Scientist: How does a small helical binder grip a surface where oily patches lie among charged side chains and exposed backbone? It has to cover the first without stripping water from polar groups and leaving them unpaired. The target is a YbjN domain-containing protein from an Armatimonadota bacterium.

Target sequence: MVTEQTIEQYLQDLNISYERLEERLWRTGFRGDVKDIDMQIRLADSVLIVISPFINAPRKNRTGIYRRLLELNMDVMLAKFGIDSEGDVYLMTEVLTDNLAIEQFEQAVMSVASLHDQYYGQIVALMYSPVEEDEDAADLEAEE

Starting binder: MLTREEIIEKMGEEMFERQQKYAKPVLEKIKSEEAKQEVIASIKEFLREEAENGYPFYLLLNQ

Predicted starting complex, target first:
Amino acid sequence: MVTEQTIEQYLQDLNISYERLEERLWRTGFRGDVKDIDMQIRLADSVLIVISPFINAPRKNRTGIYRRLLELNMDVMLAKFGIDSEGDVYLMTEVLTDNLAIEQFEQAVMSVASLHDQYYGQIVALMYSPVEEDEDAADLEAEE
Amino acid sequence: MLTREEIIEKMGEEMFERQQKYAKPVLEKIKSEEAKQEVIASIKEFLREEAENGYPFYLLLNQ
Repeated sequence: MVTEQTIEQYLQDLNISYERLEERLWRTGFRGDVKDIDMQIRLADSVLIVISPFINAPRKNRTGIYRRLLELNMDVMLAKFGIDSEGDVYLMTEVLTDNLAIEQFEQAVMSVASLHDQYYGQIVALMYSPVEEDEDAADLEAEE
Repeated sequence: MLTREEIIEKMGEEMFERQQKYAKPVLEKIKSEEAKQEVIASIKEFLREEAENGYPFYLLLNQ
């Protein structure tokens, strides 16, 4: 049975610094290429939830950004982008606690961290380049 | 002793420097110097807000 002690032991064995925020909830993170990667880990009864704030709600090209994130969800493995009620973007995954070994725990944490790091800079850049992608796409559609 | 505001400003400045490899292609397509400076300012403002949201986490990483 996976317990809070199990999760803390996994974090310690992986040499991952963390802060316990409350019962069954930890904060951790990693250095990133542009932005450091903030991460929360929640242990629910049947699932472990790993979630990272990605970007604040886009001020420009919001529709284009959300469309791109949905497209990325079809390509990325074992994680998903989502938005909250304010439009702020998160990257997250859920893993079953049944038979949750350190290898699956590490995979969940590192997948969210690496995908955050992989896409952050290009998504921020896309926010300020709506003409480059949308106009090119519209021209291609007209020519088809 | 750095204040919270000073740390967030430093974080935002460092993020902007690291963002440049992604921002540069966007900025190169902007012909008006005035429009370019407006985009630069917008990126800096956005990253400053990102840094502010990341401040509690920055403290964790730097303990």

Colleague: All structures and binding outcomes here are computed predictions, and none has been measured. Each round edits the binder and is compared with the reference, the best design so far.

Scientist: The first edit is F57K. In the binder's second helix, F57 lies across target residues R27 to G29 and D36 to D38. Can lysine take its place?

Colleague: The variant is expected to be a far weaker binder. It adopts a different pose, with K57 making no lasting contact. Despite the nearby aspartates, this patch probably needs a nonpolar cover.

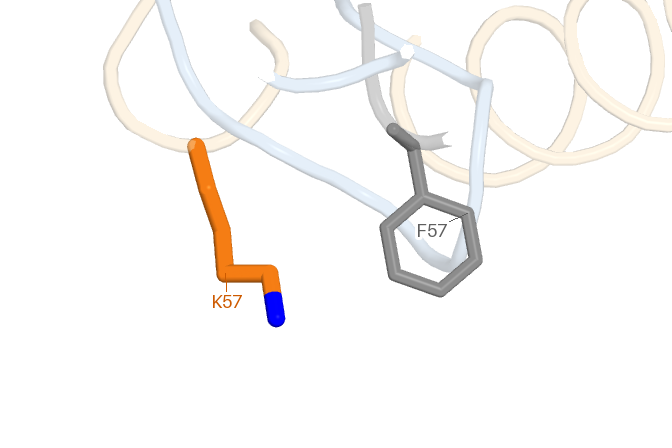
F57K with the earlier binder overlaid on the variant, old side chain gray and new orange; target residues would be blue, but none is near enough to draw. These views use one predicted model apiece and draw its polar contacts as dashes; a bond that most other predictions lack is treated as absent in the text.

Scientist: What about K29R, in the first helix? K29 only grazes target E132.

Colleague: It scores far below the reference. R29 finds no steady partner, the pose shifts, and binder E50 and F57 lose some packing. The contacts don't explain why so mild an edit costs so much.

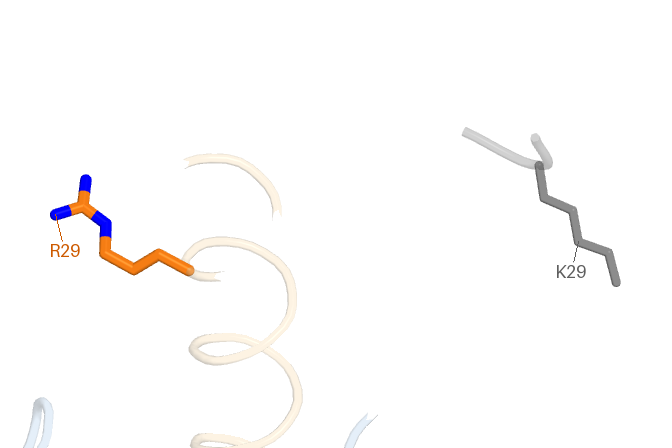
K29R with the earlier binder overlaid on the variant and no target residue near enough to draw.

Scientist: L60 rests against target E19, R27 and T28. What does L60A do?

Colleague: The result is far inferior by the score. Alanine doesn't reach the target, the pose moves, and binder E50 loses contacts with target I55 and N56. Leucine's bulk likely anchors this end of the helix.

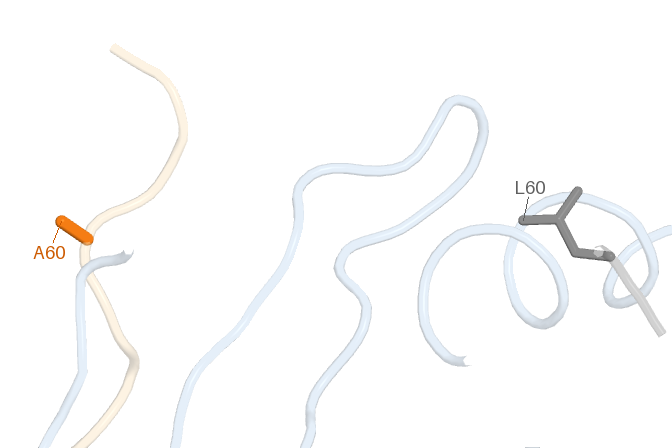
L60A with the earlier binder overlaid on the variant, without any target residue in drawing range.

Scientist: And V39H, where the second helix's valine meets target Y128?

Colleague: A much weaker binder is expected. No reliable pose emerges, so I can only infer that a larger, more polar ring fits poorly beside the tyrosine.

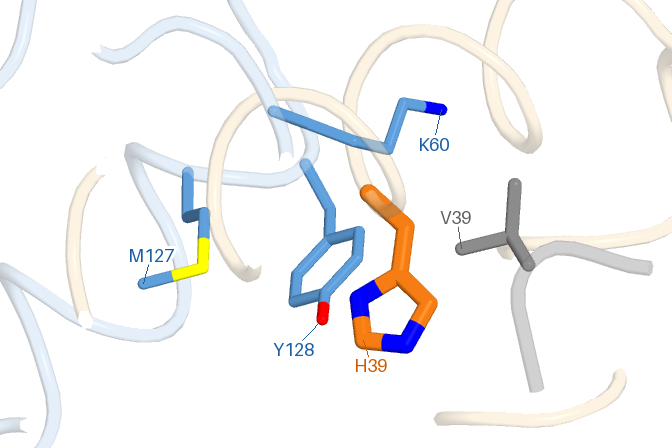
V39H placed on the earlier design's pose, with target K60, M127 and Y128.

Scientist: E45 forms a salt bridge with target R59. How does E45R fare?

Colleague: It scores far below the reference. The binder sits differently, and R45 holds on to nothing. Repulsion between the two arginines is a plausible cause.

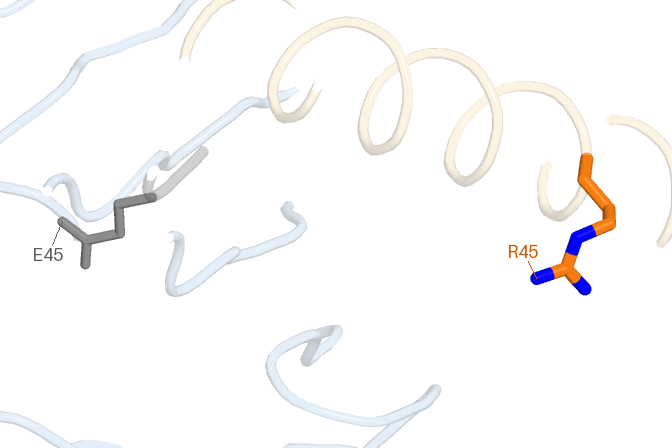
E45R with the earlier binder overlaid on the variant; no target residue is close enough to show.

Scientist: Now S42F. The serine touches target Y128 and shares a backbone hydrogen bond with it.

Colleague: That design is far inferior by the score. F42 leans on target K60 and M127 instead, while the salt bridges from binder E45 to target R59 and binder E50 to target K35 disappear. The ring may crowd the interface.

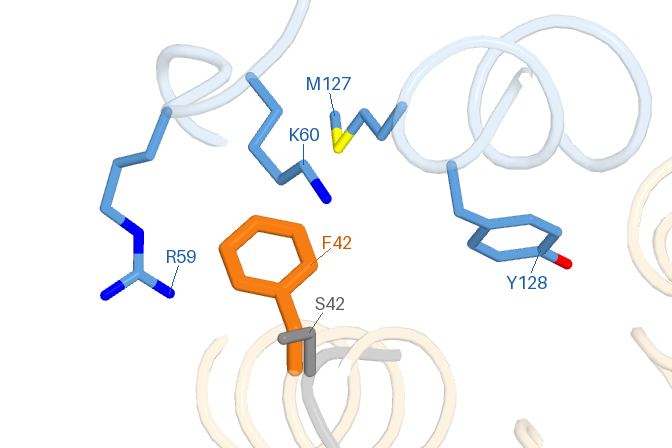
S42F beside target R59, K60, M127 and Y128.

Scientist: P56V and L61V come together. P56 brushes target R27, and L61 packs against target R31 and D36.

Colleague: The pair scores below the reference. V56 still skims R27, but V61 keeps only a faint touch on R31. Binder S42 loses its backbone hydrogen bond and E45 its salt bridge. Shorter reach at 61 may matter, though neither edit is isolated.

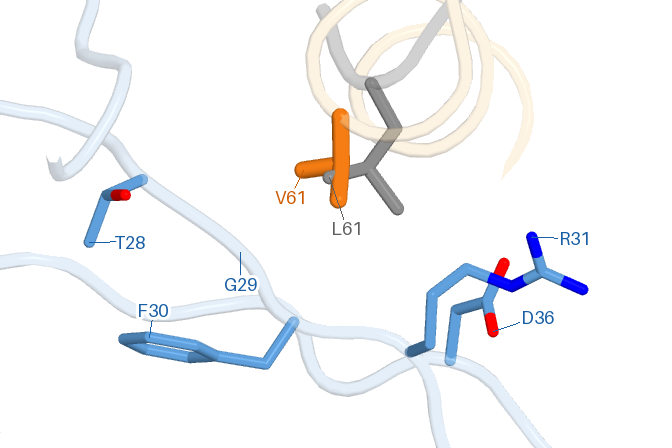
L61V with target T28 to R31 and D36.

Scientist: E49 also pairs with target R59. What happens with E49K?

Colleague: It is expected to be a far weaker binder. The pose changes and K49 has no stable partner. As at 45, a positive charge facing R59 seems unwelcome.

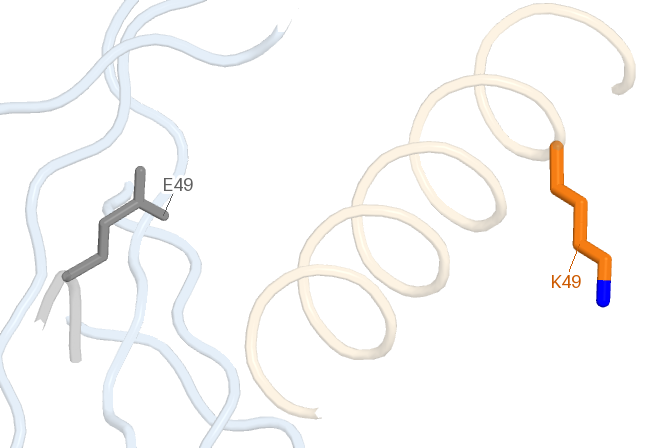
E49K with the earlier binder overlaid on the variant and no target residue within drawing distance.

Scientist: Consider E50S. On the target, E50 makes a salt bridge with K35, rests on I55, and hydrogen-bonds to Y120 and to N56, including its backbone.

Colleague: This scores far below the reference, with no dependable pose. Serine presumably lacks both the reach and the charge to tie those groups together.

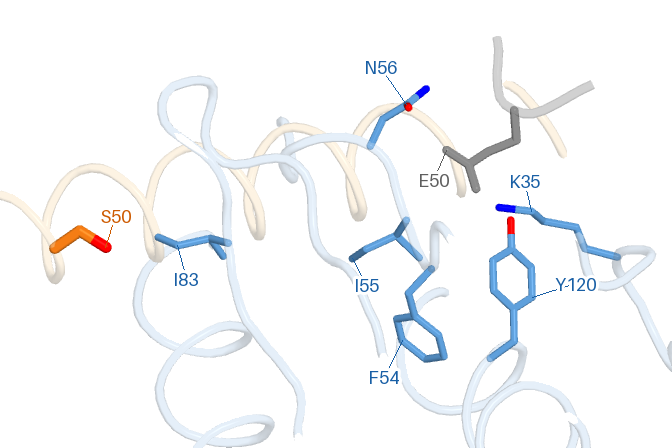
E50S placed on the earlier design's pose, with target K35, F54, I55, N56, I83 and Y120.

Scientist: G54, in the second helix, has no steady contact with the target. What of G54N?

Colleague: It is superior by the score and becomes the reference. N54 lies against target K35 and hydrogen-bonds to the backbone of target D36. The amide likely satisfies exposed backbone that glycine cannot reach.

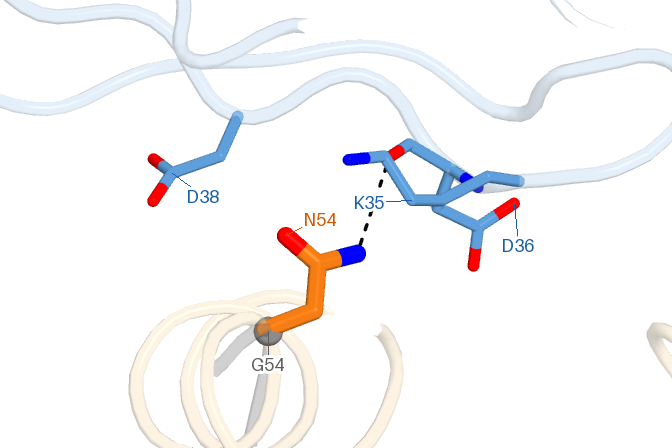
G54N near target K35, D36 and D38.

Scientist: Next are K21Q and F57Y. K21, in the first helix, has a salt bridge to target D33, and F57 covers the target strands around G29 and I37.

Colleague: Together they score about level with the reference, so neither is kept. Q21 hydrogen-bonds to D33, while Y57 still covers G29 and adds a hydrogen bond to the target's F30 backbone. Both seem workable substitutes, though opposing effects could cancel.

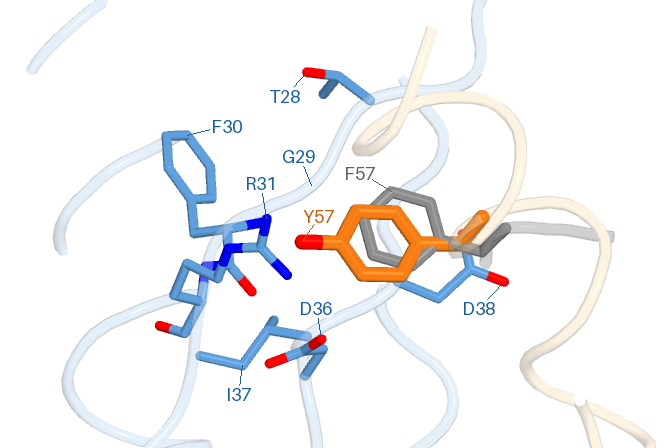
F57Y with target T28 to R31 and D36 to D38.

Scientist: How about E50R, replacing the glutamate that links target K35, I55, N56 and Y120?

Colleague: It is expected to be a weaker binder. R50 touches K35 and hydrogen-bonds to N56, but the salt bridge and the Y120 bond are gone. Binder N53, N54 and F57 lose contacts, although L61 gains some. Length apparently cannot replace a carboxylate.

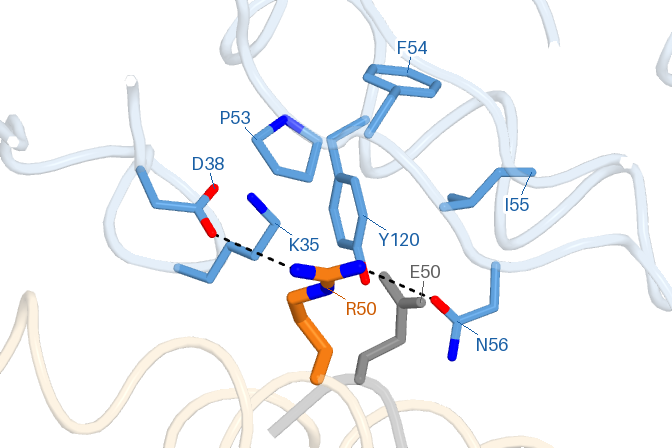
E50R among target K35, D38, P53 to N56 and Y120.

Scientist: S42D and I43M are paired. Both original residues sit against target Y128, S42 with its backbone hydrogen bond.

Colleague: The pair scores above the reference, and both edits carry forward. D42 keeps those contacts, adds another hydrogen bond to Y128 and forms a salt bridge with target R59. M43 stays against Y128. A small acid plausibly suits this basic corner better than phenylalanine does, but methionine may share the credit.

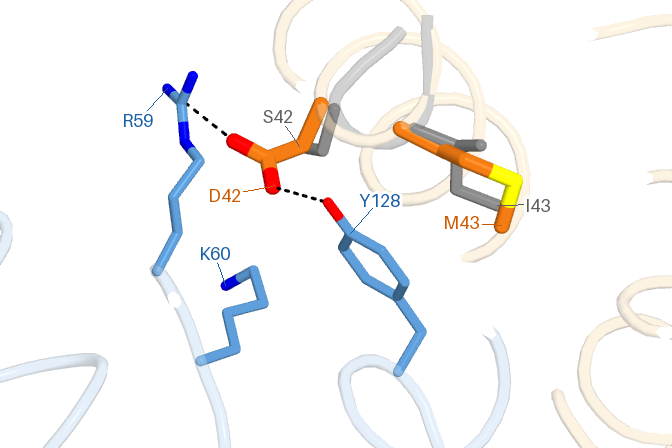
S42D and I43M beside target R59, K60 and Y128.

Scientist: Take E50L with L61F. E50 holds its polar network around target K35, N56 and Y120, and L61 contacts target R31 and D36.

Colleague: The combination is far inferior by the score. L50 touches K35 and Y120 without any polar bonds, F61 moves to target T28 and G29, and binder M15 loses packing. Losing the carboxylate would fit the other results at 50, but L61F could contribute.

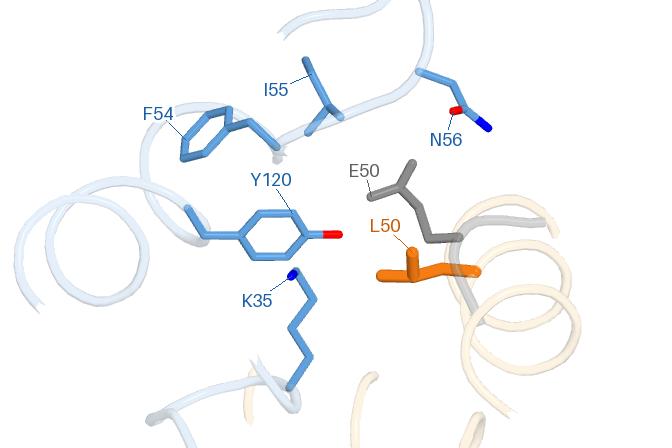
E50L with target K35, F54, I55, N56 and Y120.

Scientist: What does F57L do? The ring spans target R27 to G29 and D36 to D38.

Colleague: This is expected to be a stronger binder, and it becomes the reference. L57 gives up R27 and T28 but keeps G29 and D36 to D38, and binder N62 gains a hydrogen bond to target R31. The patch seems to need nonpolar bulk rather than a ring, and leucine may let the helix settle better.

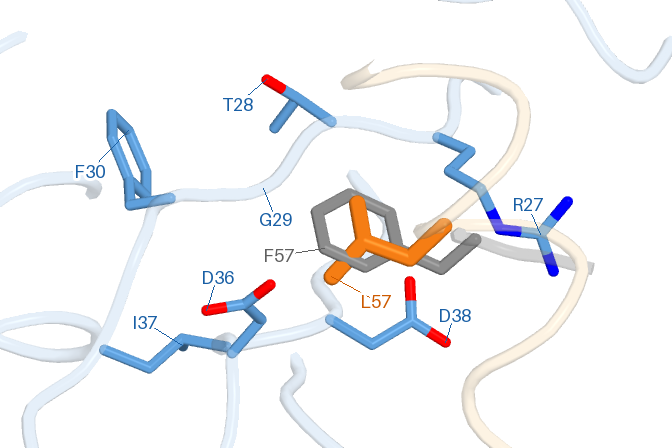
F57L with target R27 to F30 and D36 to D38.

Scientist: Then E45W. The glutamate lies along target R59 and forms a salt bridge with it.

Colleague: The score is essentially unchanged, so the reference stays. W45 rests on R59, while binder F46 and E49 lose their contacts with that arginine. An aromatic face against arginine may offset the lost charge pairing, which R45 could not do.

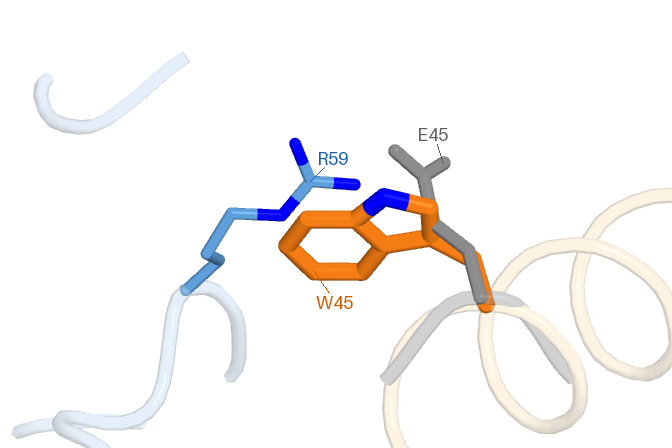
E45W beside target R59.

Scientist: In the first helix come Q19R and V26A. Q19 hydrogen-bonds to the target's G121 backbone and touches G121 and V124, while V26 contacts target A125 and Y128.

Colleague: They score far below the reference. R19 moves to the V124 backbone and A125, and A26 touches target S129 instead. Binder D42 trades R59 for K60 and loses a hydrogen bond to Y128. The fit along the target helix is probably disturbed, by either edit or both.

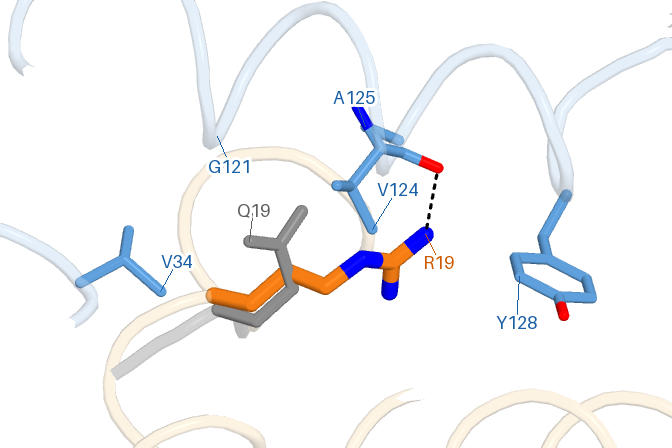
Q19R with target V34, G121, V124, A125 and Y128.

Scientist: What about E49P, at the glutamate paired with target R59?

Colleague: It is inferior by the score. P49 just grazes target N56, and binder E50 and N54 lose their hold on target K35. Besides removing the charge, proline may distort the helix, since it lacks a backbone amide hydrogen.

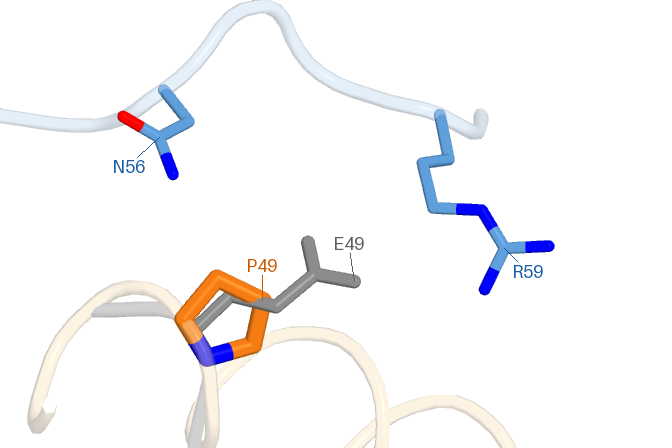
E49P near target N56 and R59.

Scientist: And E45Y with N53G? E45 pairs with target R59, and N53 hydrogen-bonds to target N56.

Colleague: They score about the same as the reference and are not kept. Y45 only brushes R59, G53 skims target D38, and binder F46 and E49 again lose R59. Neither original contact seems essential here, and the remaining acids may suffice.

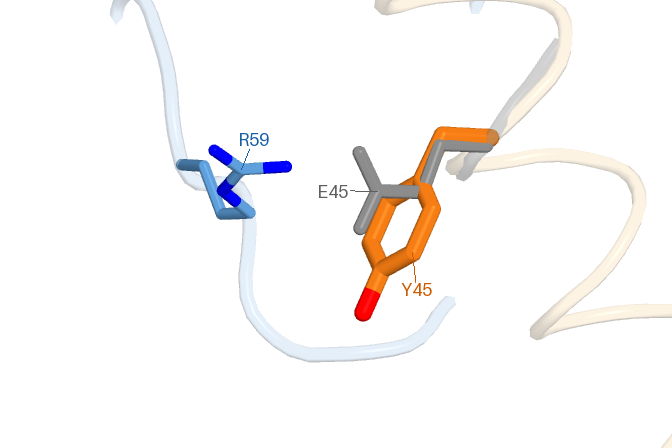
E45Y next to target R59.

Scientist: Which design is best overall?

Colleague: The one carrying S42D, I43M, G54N and F57L. It has a confident predicted interface and is expected to be a far stronger binder than the start.

Final binder: MLTREEIIEKMGEEMFERQQKYAKPVLEKIKSEEAKQEVIADMKEFLREEAENNYPLYLLLNQ

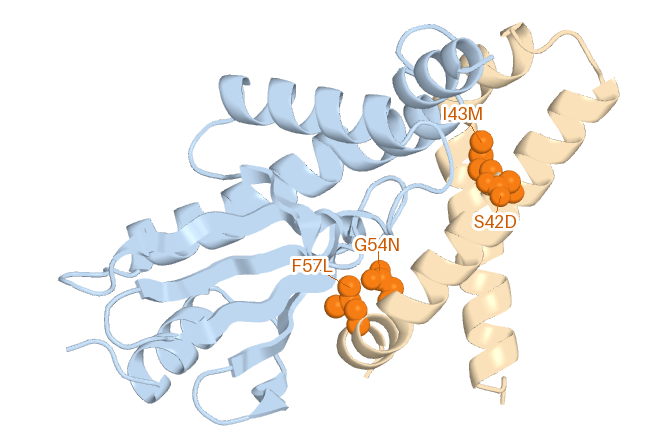
The whole final complex, with the target pale blue, the binder pale orange and the side chains that differ from the start as orange spheres.

Scientist: So what does this target want from a binder?

Colleague: The predictions favor glutamate at binder position 50, linking target K35, N56 and Y120, and asparagine at 54 to meet the target's D36 backbone. They favor leucines at 57 and 60 over the target's strands, and valine at 39 against its Y128. Aspartate at 42 with methionine at 43 suits the corner by target R59 and Y128. Glutamate is preferred at 49, whereas 45 also accepts an aromatic ring.

In the first helix, Q19 and V26 are best kept against the target's helix, though that evidence comes from a paired edit. The predictions argue against positive charges at binder positions 45, 49, 50 and 57, a bulky ring at 42, histidine at 39, proline at 49, arginine at 29, and short side chains at 50 or 60.